Shaping a nanobody against a Listeria booriae DUF771 protein

The starting design is a 122-residue nanobody that sets all three of its binding loops, CDR1 to CDR3, against helices and neighbouring loops of a DUF771 domain-containing protein from Listeria booriae. All structures and binding outcomes here are computed, not measured.

Target sequence: MIEVKIPIPEDFVLIPKEAYEGLMNAQLEGKWWKMSDLKAHTNLSKEVLESKILLRPRFKQVLDVNCGGFVKYPTGKGSHWLFLASEMTKFLNDYFPQIFAEK

Starting nanobody: QVQLVESGGGSAQPGGSLRLSCAVSGSNSPVLLMGWFRQAPGKQRELVARINSFSGRTNYADSVKGRFTISRDNGWNTVYLQSNSLKPEDSAVYYCNVLLLDASEWDIDEYWGQGTQVTVSS

This is the structural model for those sequences.
Amino acid sequence: MIEVKIPIPEDFVLIPKEAYEGLMNAQLEGKWWKMSDLKAHTNLSKEVLESKILLRPRFKQVLDVNCGGFVKYPTGKGSHWLFLASEMTKFLNDYFPQIFAEK
Amino acid sequence: QVQLVESGGGSAQPGGSLRLSCAVSGSNSPVLLMGWFRQAPGKQRELVARINSFSGRTNYADSVKGRFTISRDNGWNTVYLQSNSLKPEDSAVYYCNVLLLDASEWDIDEYWGQGTQVTVSS
């Protein structure tokens, strides 16, 4: 058995847990999710997310980046759903808390 | 019940200013989208300005960009339209439009004001 002593590498630091949690939350800033990420986060199917929220015309007016929102709607072949992770999470937590309470 | 109370319309000279306001009352539902549309006689109702209450982002019709500013009062569910450098072409009935969340039905309810006349002398 080889015993290895691992010093803290020069590109690492020790930080308090609260600072780490703050960095993880800040990491959502500017991060875009694919549909697979949204499904994993909400534990909802693509069909439910689309039919209940994303494809409802009045929700599209709020969510679509072209309308001032934070969701990139697919426009055709080769186009994919993209969600600004921080804003999409906040939207769901603030307005549909029952979704997360049922998890 | 939900009520939209519009104010601030009236007459102005070319180059003048008016400030429209629309207060939403009668509901505890979150306001998601607020805006102003206008309709001149014989024309279709058109978007003037819109603010996304969640993101804070705004959209303007090209004809009003740089002259009109939409804003809201966070604590009072009121949307404003500051209308500067008014032109005779801005004469229309201005309608407040609000989208409220109905989370219990996974839906959004849309409401319109009664309209307020803006008249800019030629």

Numbering runs sequentially along each chain and follows no antibody scheme. The binder's CDR1 rests on target Q61, V62 and Y95. CDR2 hydrogen-bonds to target Q61 and the backbone of V62, G68 and G69, and sets F54 among target F70, E87, K90, F91 and Y95. CDR3 covers hydrophobic residues, including target F59 and I99, and forms salt bridges to target R56 and R58.

Each variant is compared with its parent, the best design so far. Replacements are always in the binder.

Does R50N with I108Q give the target a stronger predicted partner? No, a weaker one, with no reliable pose. In the parent, R50 in CDR2 hydrogen-bonds to target Q61, while I108 in CDR3 lies against target R58 and F59. Asparagine may be too short and glutamine too polar for these roles. The starting design remains the parent.

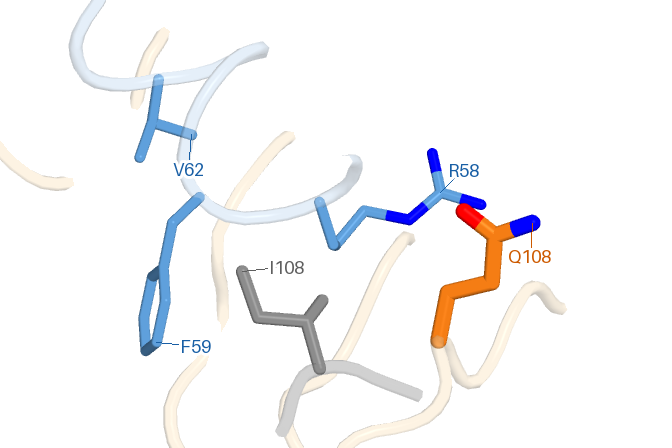
I108Q near target R58, F59 and V62, with the old side chain gray, the new one orange and target residues blue. Only one of the repeated predictions is pictured each time, with dashes for its possible hydrogen bonds; the discussion ignores those that don't recur across predictions.

Should F54Y be prioritized? Yes, predicted binding rises. The CDR2 ring keeps its contacts with target F70, K90 and F91, gives up E87 and Y95, and gains a hydrogen bond to D94. The added hydroxyl suits an acidic neighbour, which probably explains the gain. Binder P30 also shifts from target Y95 to D94. Y54 is carried forward.

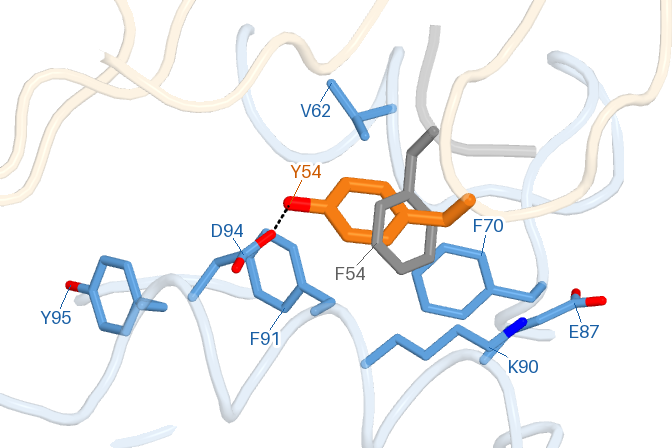
F54Y among target F70, K90, F91 and D94.

Up, down or flat: where does predicted binding go with S55Y and D107N? Far down, and the binder has no dependable placement. The parent's S55 in CDR2 hydrogen-bonds to the backbone of target G68, and D107 in CDR3 pairs with target R56. Tyrosine may crowd that loop, and neutral asparagine cannot form the salt bridge.

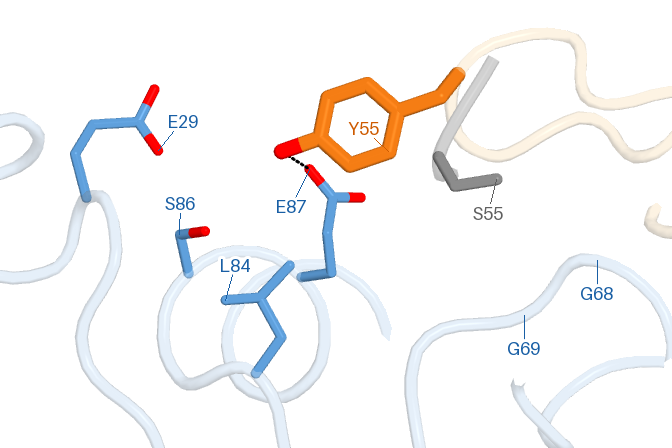
S55Y beside target G68, G69 and E87.

What do N52P and L101F do to affinity? Predicted affinity decreases sharply, leaving no trustworthy pose. N52 in CDR2 hydrogen-bonds to the backbone of target V62, a bond proline cannot donate. L101 in CDR3 fits against target F59, D94 and Y95, where phenylalanine may be too large. Either could be responsible.

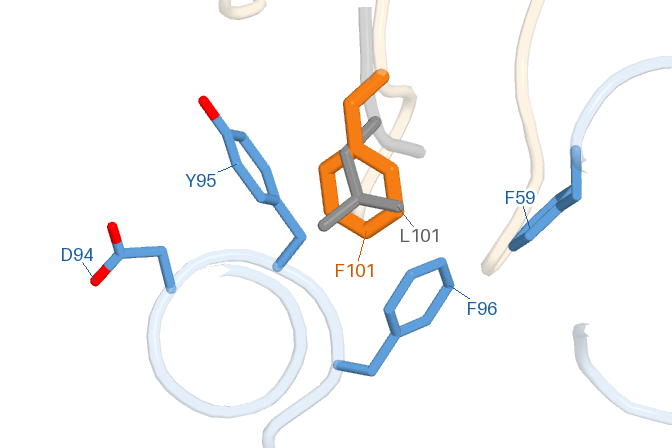
L101F beside target F59, D94 and Y95.

Is L33F with S55L expected to enhance or reduce affinity? To reduce it greatly, with the pose left uncertain. The parent's L33 in CDR1 touches target Q61 and V62, and a ring may not fit there. Leucine at 55 adds bulk and removes the hydroxyl beside target G68.

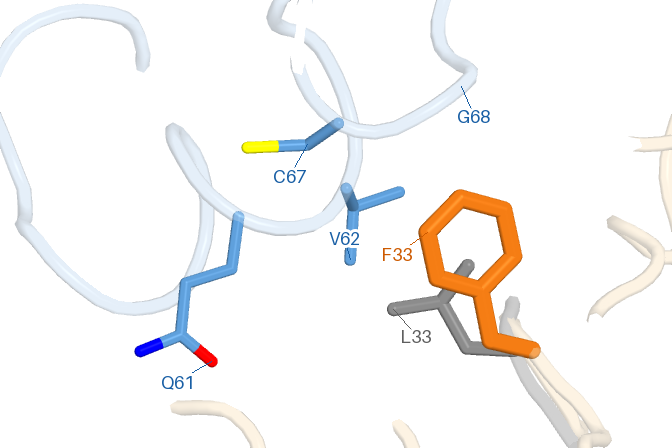
L33F near target Q61 and V62.

Would R50L with D107F make a stronger partner? No, the prediction is a far weaker one that finds no settled position. Both charged side chains become hydrophobic, so neither the hydrogen bond to target Q61 nor the salt bridge to target R56 can be made.

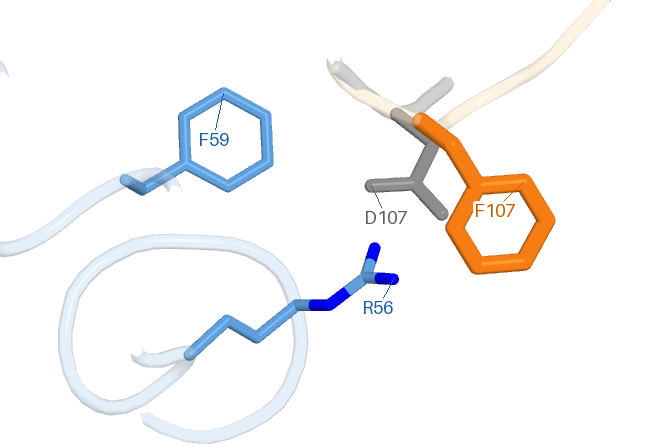
D107F near target R56 and F59, with the variant laid onto the earlier design's pose.

Does S55K with S104T deserve priority? No, predicted binding falls steeply and no convincing pose emerges. S104 in CDR3 only grazes target Q98, so suspicion falls on the long lysine replacing serine against target G68, though the two are not tested apart.

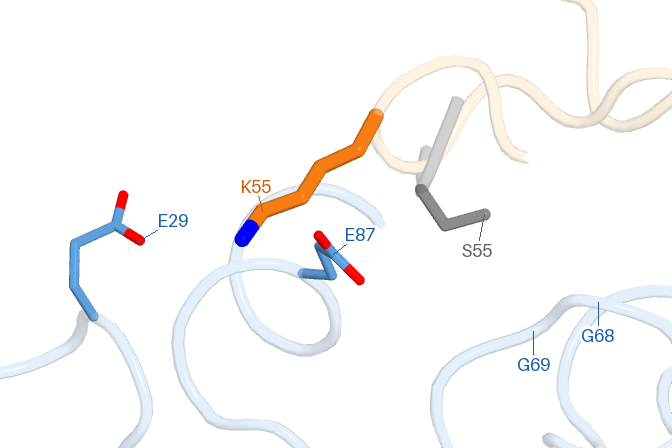
S55K near target G68, G69 and E87, with the variant laid onto the earlier design's pose.

Does L33P move computed binding up, down or not at all? Far down, and the pose becomes unreliable. Here a single replacement accounts for the loss. Proline removes the leucine resting on target Q61 and V62, and it also restricts the backbone and lacks an amide hydrogen, so it may distort the end of CDR1.

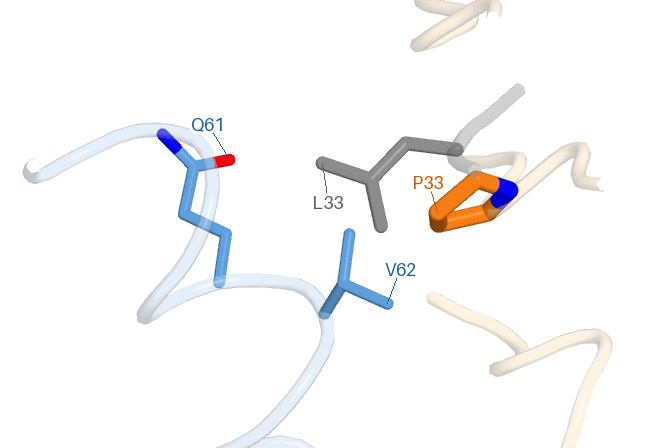
L33P beside target Q61 and V62.

How do M34L and S55T affect affinity? Modelled affinity increases. T55 keeps the hydrogen bond to the backbone of target G68 and adds packing against G69 and F70. Threonine retains the hydroxyl and adds only a methyl group, which seems to suit a spot where the bulkier side chains all appeared in losing variants. Position 34 in CDR1 makes no lasting target contact before or after, but an indirect contribution is possible. Both replacements join the parent.

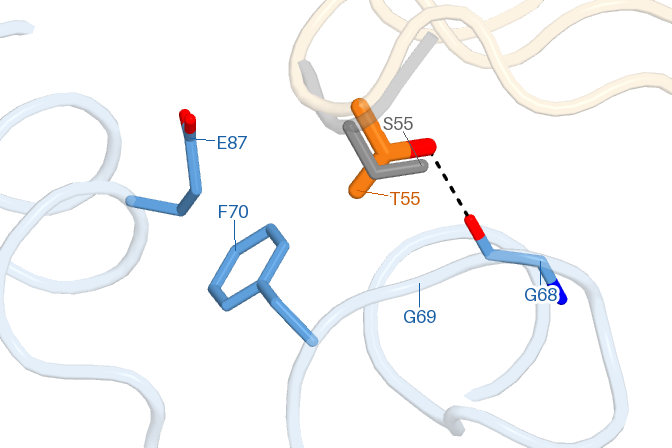
S55T against target G68, G69 and F70.

Is R50S with L101H expected to be enhancing or reducing? Strongly reducing, without a credible pose. Serine probably cannot reach target Q61 as arginine does, and histidine puts a polar ring where leucine meets target F59 and Y95.

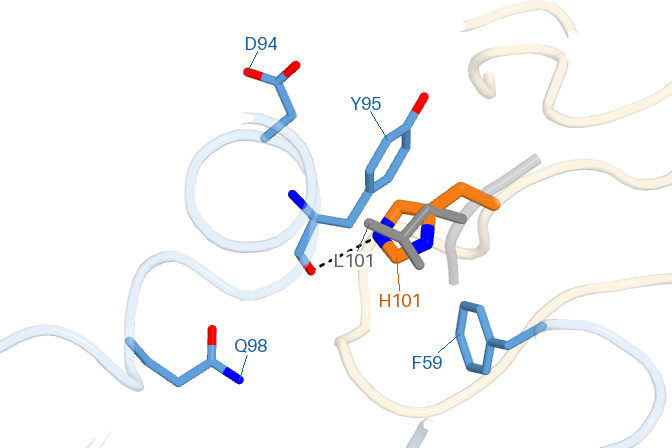
L101H near target F59, D94 and Y95.

Do P30L and D107A give the target a stronger partner? No, a much weaker one is predicted, and its placement is unresolved. P30 in CDR1 rests on target D94 and may help hold the loop's shape. Alanine at 107 removes the charge facing target R56, as the other replacements there do, but each comes with a second change.

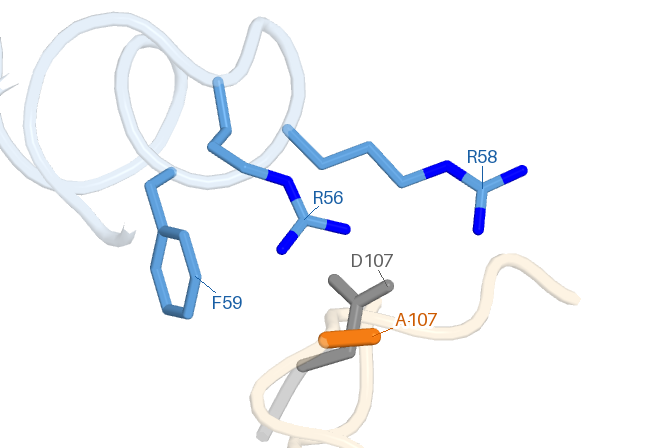
D107A near target R56, R58 and F59.

Should P30K with L33V be put forward for making? Yes, predicted binding rises greatly. K30 adds a salt bridge to target D94, despite lying near the like charge of target K90. The smaller V33 keeps target V62 and lets go of Q61. Elsewhere, binder N59 gains a hydrogen bond to the backbone of target G68, I108 reaches target V62 and L101 leaves target F59. Charge pairing and a closer fit may both contribute, and both replacements are kept.

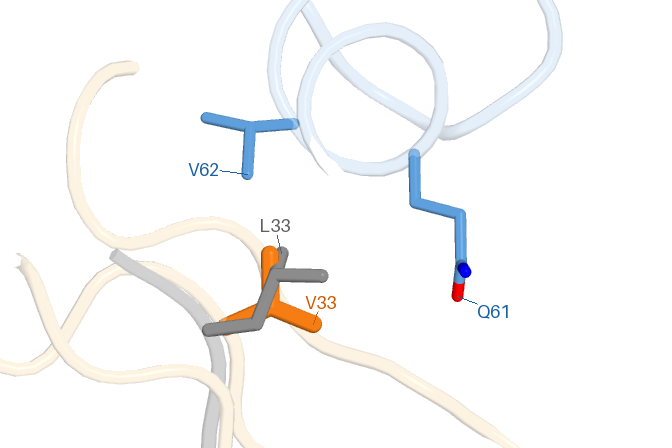
L33V beside target Q61 and V62.

Up, down or flat for W106R? Predicted binding is about flat. Arginine at this CDR3 position keeps the backbone hydrogen bonds to target R56 and Y95 and still lies along Y95, trading Q98 and I99 for F96. Binder E110 loses its salt bridge to target R58. A long side chain can apparently stand in for the ring, but the parent keeps W106.

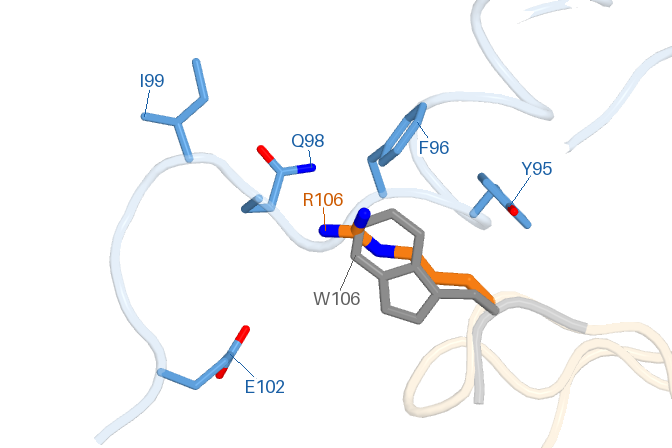
W106R near target Y95, F96, Q98 and I99.

What is the effect of N52H with A103Y? Predicted affinity decreases sharply. H52 keeps the bond to the backbone of target V62 and packs more widely, reaching G69 and F70. However, binder Y54 loses target V62 and binder N59 loses its bond to target G68, suggesting that the ring displaces its neighbours. Position 103 in CDR3 only brushes the target either way, so the contacts leave the size of the drop unexplained.

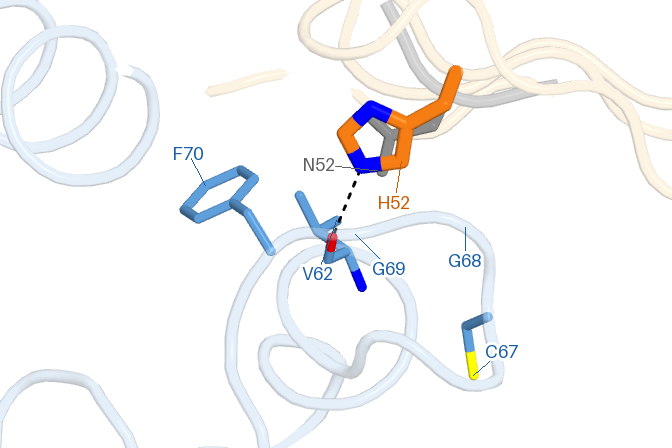
N52H among target V62, G68, G69 and F70.

Is N52H with L99Y expected to enhance or reduce affinity? To reduce it. In CDR3, Y99 packs against target R58, Q61 and V62, which leucine scarcely reaches, and binder D107 gains a salt bridge to R58 as E110 loses packing there. Yet Y54 and N59 lose the same contacts as in the previous variant. This points toward the shared histidine, although it is never tested alone.

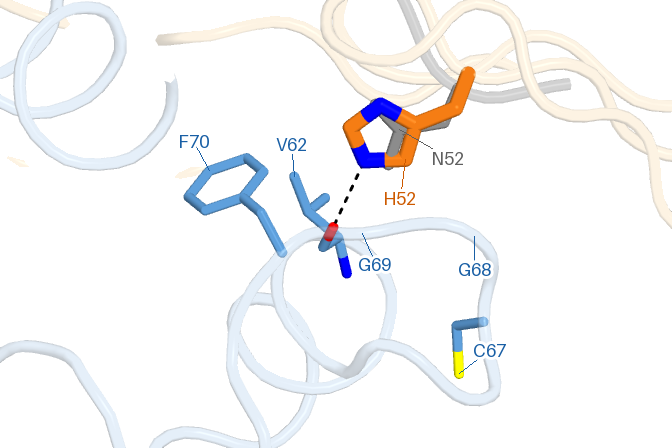
N52H beside target V62, G68, G69 and F70.

Does K30T with W106V make a stronger partner? No, a far weaker one is predicted. T30 loses the salt bridge to target D94 and has no stable contact. V106 keeps the backbone bond to target R56 and touches Q98, but loses Y95 and I99. Binder I108 leaves target V62, and E110 loses its salt bridge to target R58. Both new side chains seem too short to span the old contacts.

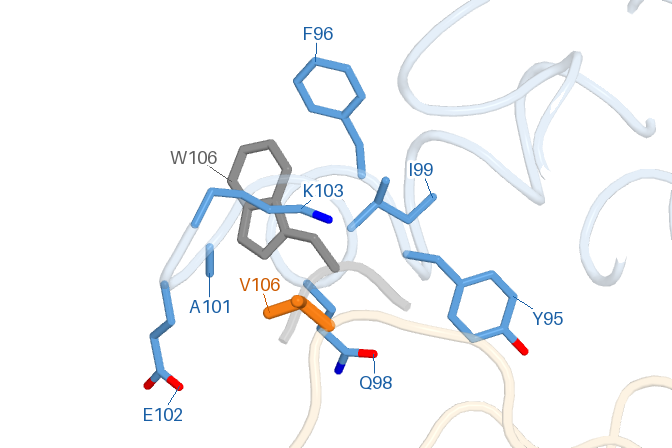
W106V near target Y95, Q98 and I99.

The best design overall carries P30K, L33V, M34L, F54Y and S55T. It is predicted to bind far better than the start, with a confidently modelled interface.

Final nanobody: QVQLVESGGGSAQPGGSLRLSCAVSGSNSKVLVLGWFRQAPGKQRELVARINSYTGRTNYADSVKGRFTISRDNGWNTVYLQSNSLKPEDSAVYYCNVLLLDASEWDIDEYWGQGTQVTVSS

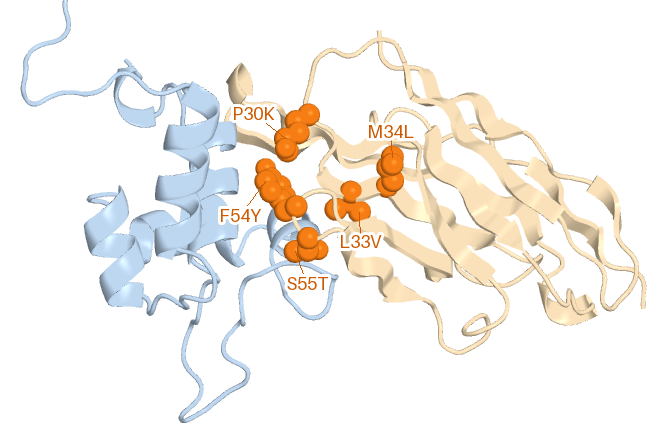
The final complex, with the target pale blue, the binder pale orange and side chains that differ from the start as orange spheres.

The predictions favor a binder that meets target D94 with a lysine at 30 and a tyrosine at 54, whose ring lies among F70, K90 and F91. Target V62 and the G68 to F70 loop suit compact side chains: valine at 33, asparagine at 52 and threonine at 55. In CDR3, the favored arrangement has aliphatic L101 and I108, a long side chain at 106 against target Y95, and acidic D107 and E110 facing target R56 and R58.

The predictions argue against proline at 33, bulk at 52 or 55, shortening 30 and 106 together, and removing the charge at 107. R50 is also worth keeping, although it has no steady contact in the final model. Apart from proline at 33, these cautions rest on paired replacements, so the blame for any one position remains an inference.